Substitutions in a nanobody against a DUF4406 domain-containing protein

The target was a DUF4406 domain-containing protein. Its site was largely helical, with some strand and loop, and mixed glutamates with alanines and larger nonpolar side chains. All structures and binding effects here were computed, and none were measured.

Target sequence: MATVKHNCTYVSGPMSGLEDFNHPAFNAKAAELRAAGEEVINPAEFDAEIGPDQSWDTYLRRDLILLAQHCNKIVLLPGWQSSIGARLELHVAEQLGMTVVYPTGETVHHRPAGAVKLAQHREVFA

Starting nanobody: QVQLQESGGGLVQAGGSLRLSCAASGNNFRVILMGWYRQAPGKEREFVASINRRGSPYYADSVKGRFTISRDNAKNTVYLQMNSLKPEDTAVYYCAVLVLFLTRPLLIKTYWGQGTQVTVSS

Modelled complex:
């Protein structure tokens, strides 16, 4: 069984309601990060794999799998605060101890949620 | 494992044209995205163009209108048609290919070509 590595940077931000689903902004950030040598997960690039007629939850399920399985860092695009999906992805990244980079360049390092919070965790997911 | 075969570089006069190609080969993988980056001496590597599996291109502002990216999914090959070349386009051009390996768990990796020199003389 191959060892799973969390070595990718995830690009997160608003898509719904924006021109071209904001793909240019996602693609520009991904290109910048790759030029700097990072391995990047850009969800806009994976939309071509499942087609344009999918429900919102189908895209979110795919994106959460990519984030959780491959990433140790999330980079947020401008406008992330108004995006339900981006805020959810950020919450997951924080709980999993990822590095978070905000549009300002501010970088915050997290640790995974500890066992001391188990009762609160069950309440959220019950 | 994926192998990349790049071709098409060389020396050309300003205003001229070149066409780069990059073919990906290997087993049990899917190509998600193909594109080019370039690096001039003393400069950081910069993005040039990319194209997704549906053929939707994305270009850096510095090349938009002059370069055209395309791909042949049957051959897993990407092409960059470079027109109206300028001396500032002189660089080593690297093919970049984002690959999804169909394994358990799925593996995602970007493969980089060895680079091909493009030199545009004034």
């Amino acid at each position: 069984m191959a060892t799973v590595k969390h070595n990718c940077t995830y690009v997160s931000g608003p898509m719904s309601g924006l021109e071209d689903f904001n793909h240019p902004a996602f693609n520009a950030k991904a290109a910048e990060l790759r030029a700097a040598g990072e391995e990047v997960i850009n969800p806009a690039e994976f939309d071509a794999e499942i087609g344009p007629d999918q429900s919102w939850d189908t895209y979110l399920r795919r994106d959460l799998i990519l984030l959780a399985q491959h990433c140790n860092k999330i980079v947020l695009l401008p406008g992330w605060q108004s995006s339900i999906g981006a805020r959810l992805e950020l919450h997951v990244a924080e709980q999993l101890g990822m590095t978070v980079v905000y549009p300002t360049g501010e970088t915050v390092h997290h640790r995974p949620a500890g066992a001391v919070k188990l009762a609160q965790h069950r309440e959220v997911f019950a | 494992q994926v192998q990349l075969q790049e071709s098409g570089g060389g020396l050309v006069q300003a205003g001229g044209s070149l066409r780069l190609s990059c073919a990906a080969s290997g087993n049990n993988f899917r190509v998600i995205l193909m594109g080019w980056y370039r690096q001039a001496p003393g400069k950081e590597r910069e993005f040039v163009a990319s194209i997704n599996r549906r053929g939707s291109p994305y270009y850096a502002d510095s090349v938009k209108g002059r370069f055209t990216i395309s791909r042949d999914n049957a051959k897993n090959t990407v092409y960059l048609q470079m027109n109206s070349l300028k001396p500032e386009d002189t660089a080593v051009y690297y093919c970049a290919v984002l690959v999804l390996f169909l394994t358990r768990p799925l593996l995602i990796k970007t493969y980089w070509g060895q680079g091909t020199q493009v030199t545009v003389s004034s």

Every substitution was in the nanobody, and each variant was compared with the baseline, meaning the best design up to that point.

I108L changed a CDR3 isoleucine that lay against target Ile41, Phe46 and His70. It was expected to weaken binding greatly, and no reliable complex emerged. Since leucine is just as large and also nonpolar, shape probably mattered.

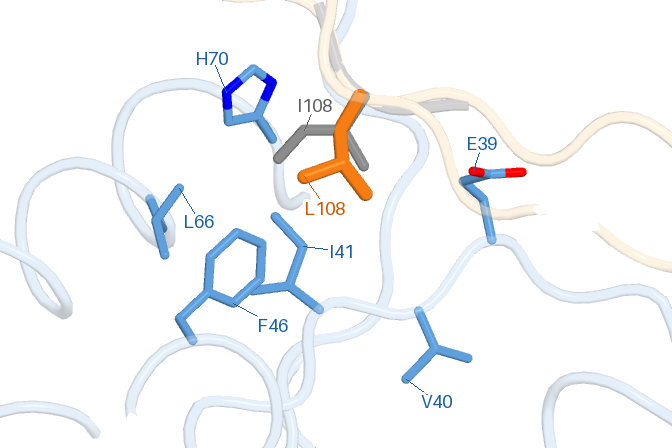
I108L, with the old side chain gray, the new one orange, and target residues including Ile41, Phe46 and His70 blue. Throughout, dashed lines are the polar contacts of just the one model drawn; the text counts only contacts that most of the models share.

L33N/N52G/L107Y altered one residue in each CDR, respectively touching target Glu45, Ala48 and, faintly, His70. Predicted affinity was badly compromised. The nanobody could not be placed with confidence, and no single substitution could be blamed.

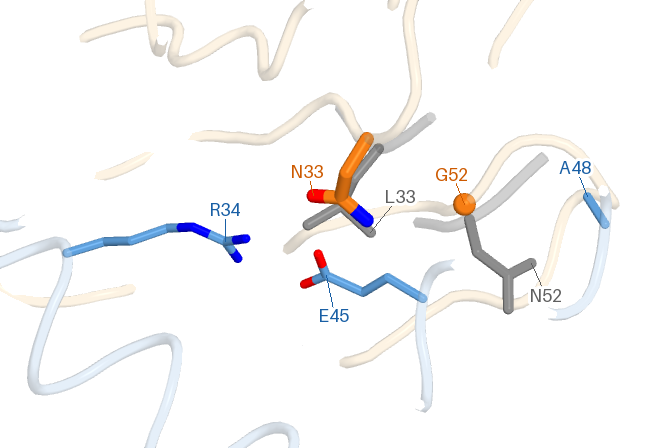
L33N and N52G beside target Arg34, Glu45 and Ala48.

R54F replaced a CDR2 arginine that touched target Ala48 and Gly51 and hydrogen-bonded to the Ala48 backbone. The modelled grip was less firm. Phenylalanine still touched Ala48, but its ring cannot donate that bond, and the Gly51 contact went too, which likely explained the loss.

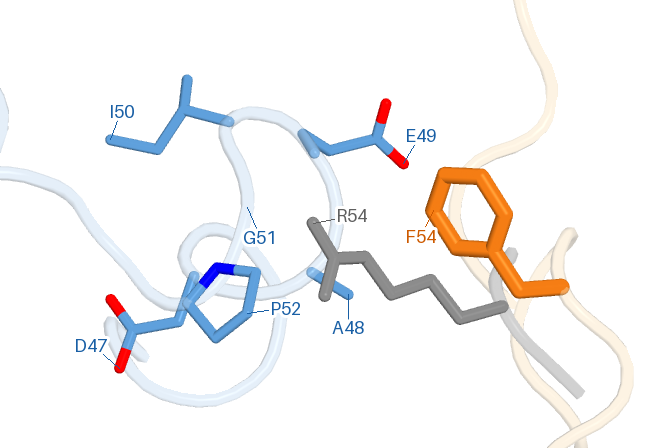
R54F near target Ala48 and Gly51.

P105L exchanged a CDR3 proline resting on target Val4. It was expected to improve binding and became the baseline. Leucine kept that contact, while the backbone at nanobody positions 105 and 106 gained hydrogen bonds to target Gln69 and His70. Removing proline frees a backbone NH and relaxes the chain, which may have let the loop settle.

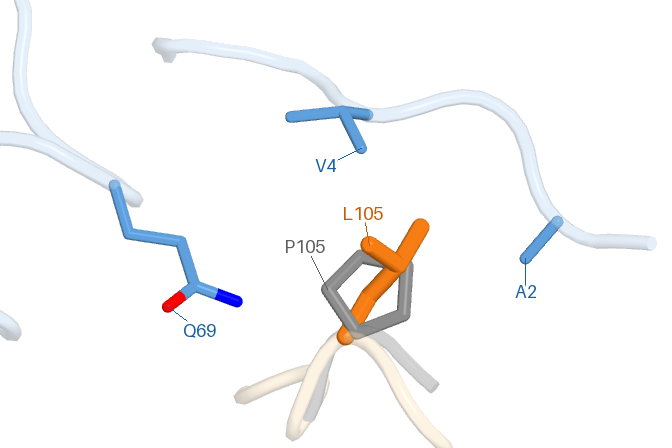
P105L with target Ala2, Val4 and Gln69.

R53N/Y58N changed two CDR2 residues: Arg53, salt-bridged to target Glu49, and Tyr58, which covered target Asn27 and Ala28 and bonded to the latter's backbone. Computed affinity fell. Asn53 made only a hydrogen bond to Glu49 and Asn58 grazed Asn27, so lost charge, lost surface or both could have been responsible.

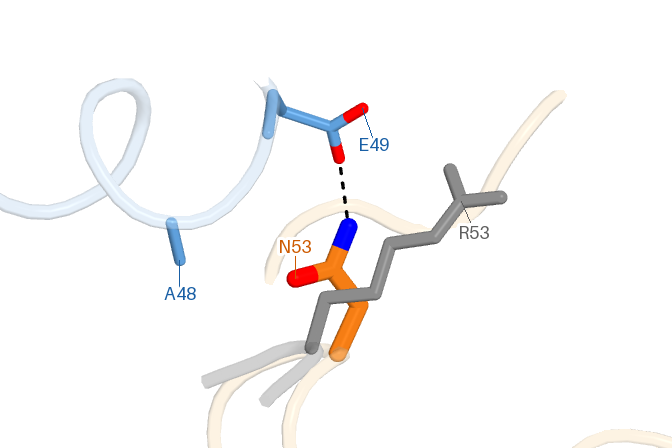
R53N beside target Ala48 and Glu49.

Y58P alone removed that tyrosine from target Asn27 and Ala28. The resulting nanobody was predicted to hold far less firmly. Proline found no lasting contact, suggesting that the ring mattered, although proline may also have distorted the backbone.

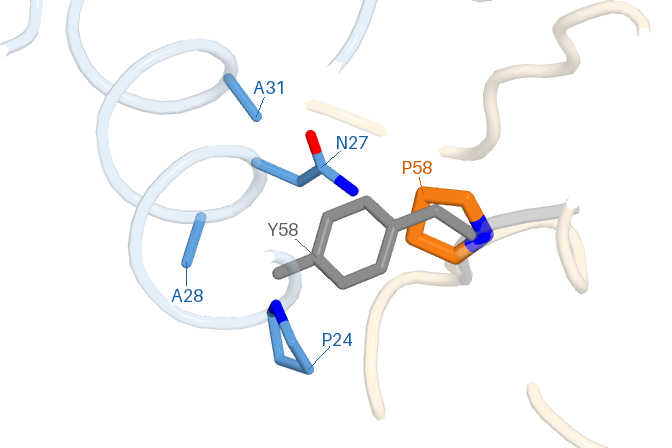
Y58P near target Pro24, Asn27, Ala28 and Ala31.

R54H replaced the arginine lying along target Ala48 and Gly51. Binding was expected to weaken. Histidine kept both the Ala48 contact and the backbone bond but missed Gly51, so arginine's reach or charge apparently counted as well.

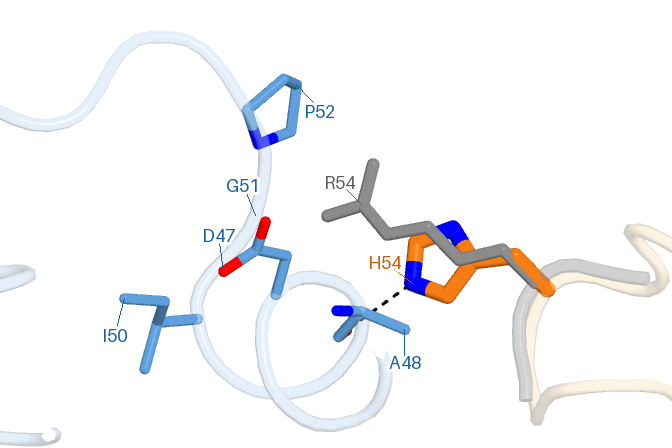
R54H with target Asp47, Ala48 and Gly51.

R53Y/L100R/T110H changed the arginine paired with target Glu49, a CDR3 leucine with no stable partner, and a CDR3 threonine hydrogen-bonded to target Glu39. Predicted affinity improved, and all three were carried forward. Tyr53 lay against Glu49, Arg100 took over the salt bridge, and His110 touched target Glu39 and Val40, bonding to the Val40 backbone. The set seemed to add surface while preserving charge pairing, though no member was tested alone.

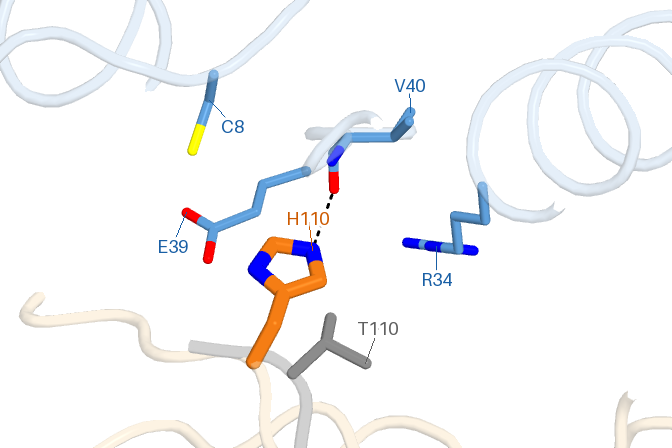
T110H among target Arg34, Glu39 and Val40.

L33Y enlarged the CDR1 leucine next to target Glu45. The modelled grip was about as firm as before, and the baseline kept leucine. Tyrosine retained Glu45 and also reached target Arg34, so there appeared to be room for a ring but little reward.

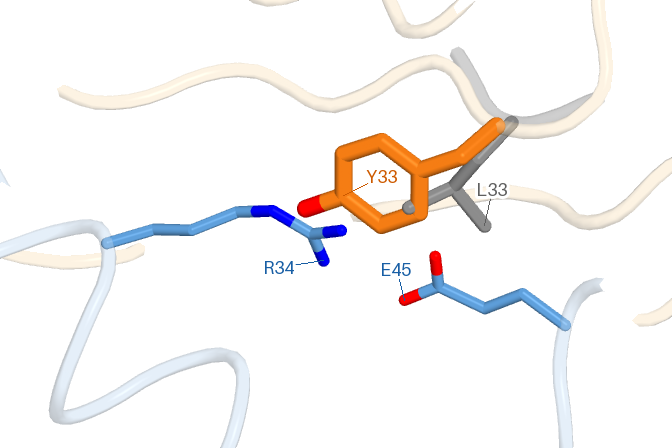
L33Y beside target Arg34 and Glu45.

L33G/Y58T shrank the residues covering target Glu45, Asn27 and Ala28. It was expected to weaken binding sharply. Gly33 had no persistent contact, Thr58 only brushed Asn27, and nanobody Leu106 lost its packing too. Stripping two side chains plausibly left the interface poorly supported.

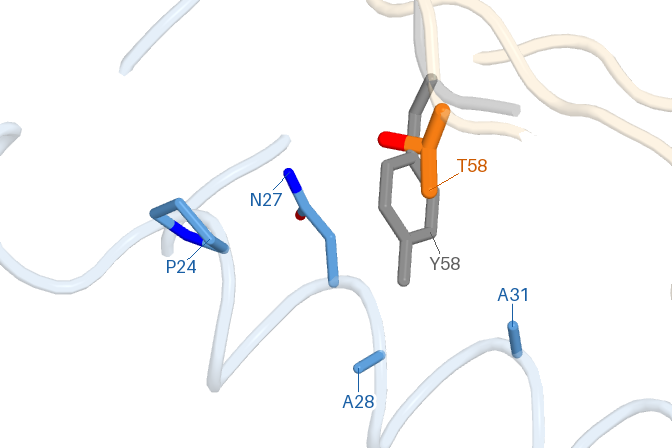
Y58T near target Asn27 and Ala28.

I32F/L33V/Y53H altered CDR1 Ile32, seated on target Glu45, Phe46 and Glu49, along with the leucine on Glu45 and the tyrosine on Glu49. Computed affinity dropped steeply. Without a dependable bound structure, crowding by phenylalanine was only one possible cause.

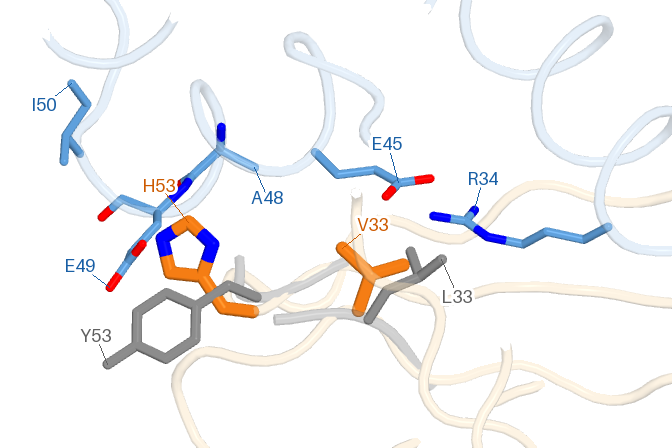
Y53H and L33V laid onto the earlier design's pose, near target Glu45, Ala48 and Glu49.

I108Y put a ring in place of the isoleucine on target Ile41, Phe46 and His70. The predicted hold was looser. Tyrosine touched target Phe46 and Leu66 but lost Ile41 and His70, again suggesting a patch fitted to isoleucine's shape.

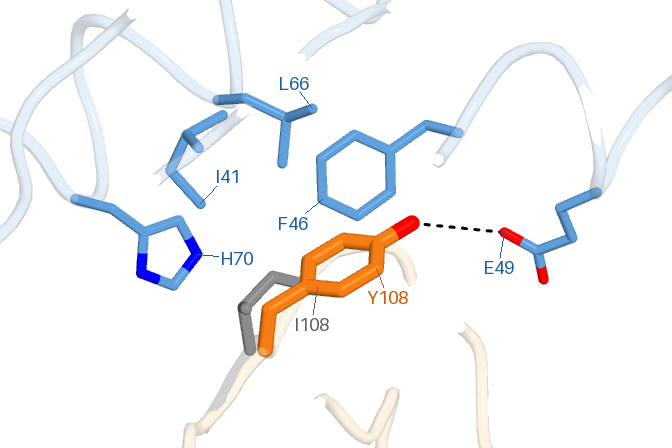
I108Y among target Ile41, Phe46, Leu66 and His70.

I32L/Y53H/L107V changed the isoleucine on target Glu45, Phe46 and Glu49, the tyrosine on Glu49, and a CDR3 leucine skimming target Gln69 and His70. Much weaker binding was expected. His53 still touched Glu49 and Val107 remained peripheral, whereas Leu32 kept only Phe46. That made position 32 a reasonable suspect, though it was not isolated.

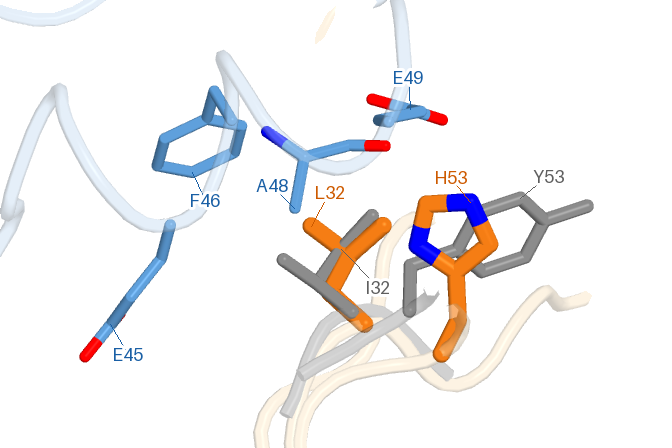
I32L and Y53H with target Glu45, Phe46, Ala48 and Glu49.

L33A/H110R replaced the leucine on target Glu45 and the histidine on target Glu39 and Val40. Modelled affinity was severely compromised. No trustworthy arrangement emerged to explain why, but offering Glu39 a positive charge was evidently not enough in this pair.

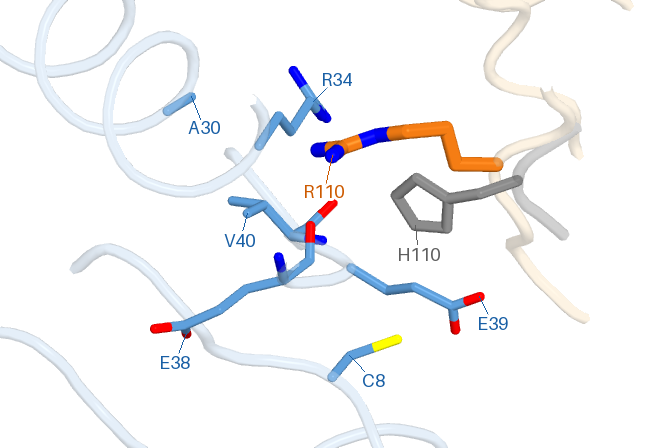
H110R laid onto the earlier design's pose, near target Arg34, Glu39 and Val40.

L33P/R54K/L98Y changed the residues on target Glu45 and Ala48, plus a CDR3 leucine against target Phe46. This nanobody was predicted to grip far less firmly. Tyr98 gained hydrogen bonds to target Arg34 and the Val40 backbone, but His110 lost its own Val40 bond and Lys54 made none to Ala48. The new bonds may have come at the expense of an existing one.

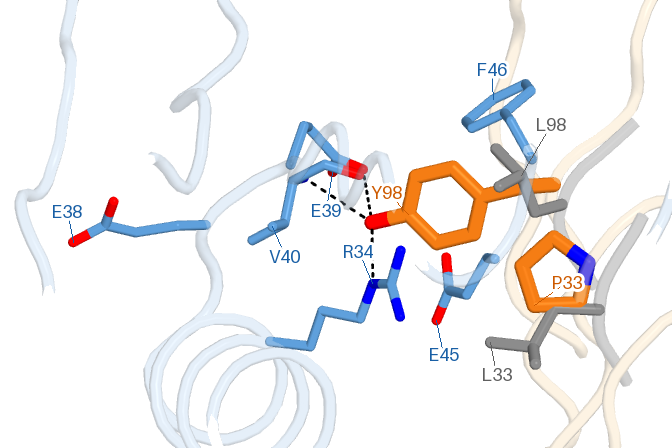
L98Y and L33P near target Arg34, Val40, Glu45 and Phe46.

L105D/L106G/L107V replaced three CDR3 leucines. The outer two only grazed the target, while Leu106 lay on target Arg62, Ile65 and Leu66 and bonded through its backbone to Gln69 and His70. Binding was expected to weaken. All three new residues made only glancing contact, and several CDR2 contacts vanished as others formed at target Arg34, hinting that the nanobody had shifted.

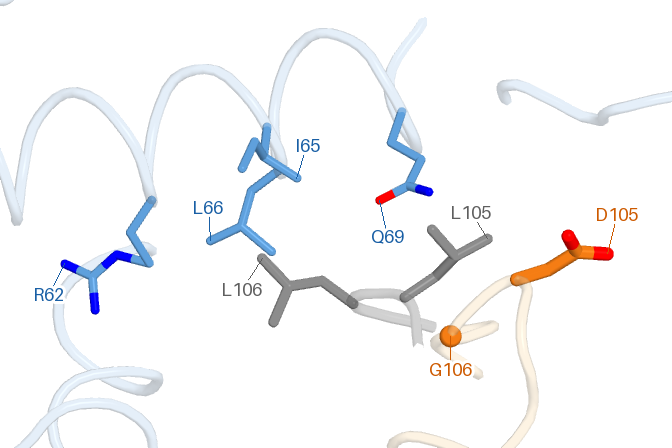
L106G and L105D beside target Arg62, Ile65, Leu66 and Gln69.

L98V/L106S shortened the leucine on target Phe46 and the one on target Arg62, Ile65 and Leu66. Predicted affinity improved, and this became the baseline. Both new residues scarcely met the target, but the nanobody's Leu105 backbone bonded to target Gln69 and its Leu107 settled on target Val4 and His70. The smaller side chains perhaps let their neighbours sit better.

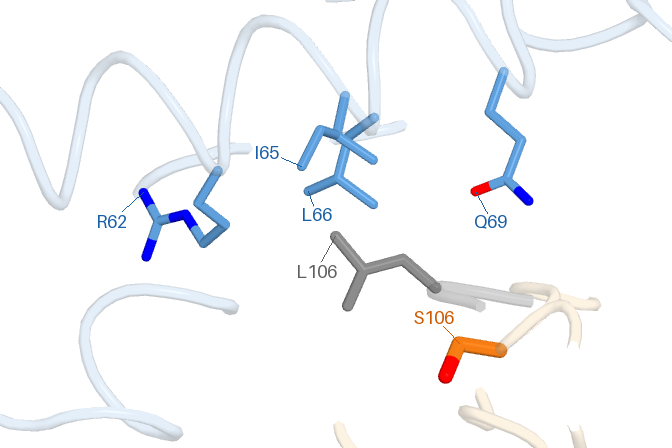
L106S with target Arg62, Ile65, Leu66 and Gln69.

I32R/L107Y replaced the isoleucine on target Glu45, Phe46 and Glu49 and the leucine now on target Val4 and His70. The computed grip was far weaker, with no credible complex. Despite the nearby glutamates, arginine may have fitted poorly against Phe46, or tyrosine may have been too bulky.

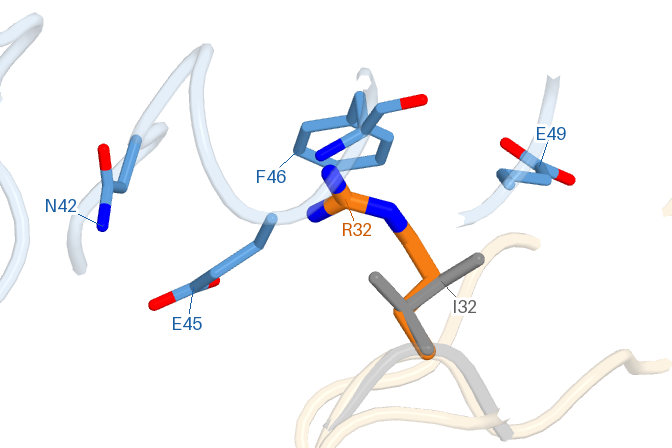
I32R laid onto the earlier design's pose, near target Glu45, Phe46 and Glu49.

The best design carried R53Y/L98V/L100R/P105L/L106S/T110H and was predicted to bind far better than the starting nanobody.

Final sequence: QVQLQESGGGLVQAGGSLRLSCAASGNNFRVILMGWYRQAPGKEREFVASINYRGSPYYADSVKGRFTISRDNAKNTVYLQMNSLKPEDTAVYYCAVVVRFLTRLSLIKHYWGQGTQVTVSS

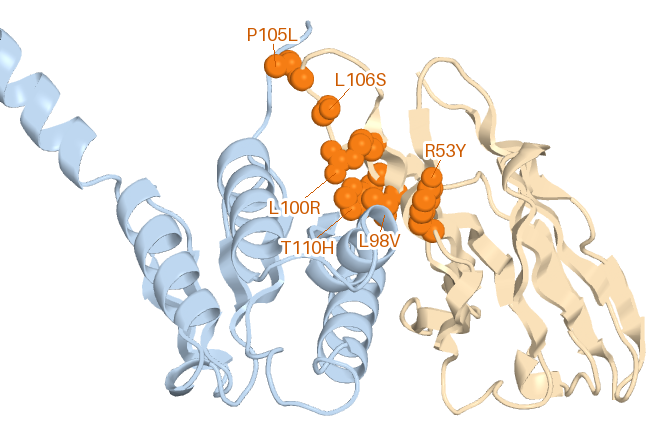
The whole final complex, with the target pale blue, the nanobody pale orange and side chains that differ from the start as orange spheres.

Overall, the predictions favored surrounding target Glu49 with positive charge and packing, here from nanobody Arg30, Arg100, Tyr53 and Ile32. They also favored isoleucine at 108 for the patch around target Phe46, arginine at 54 to reach the target's Ala48 backbone, and tyrosine at 58 over target Asn27 and Ala28. Leucine or tyrosine served at 33, and histidine at 110 bonded to the target's Val40 backbone. Framework Tyr37, Arg45 and Phe47 also met the target but were never varied.

In CDR3, the predictions preferred leucine to proline at 105, and smaller residues at 98 and 106 together, with leucine kept at 107. They went against reshaping Ile108 or replacing Arg54 or Tyr58. Variants that changed Ile32 or shrank Leu33 also fared poorly, although those always carried other substitutions.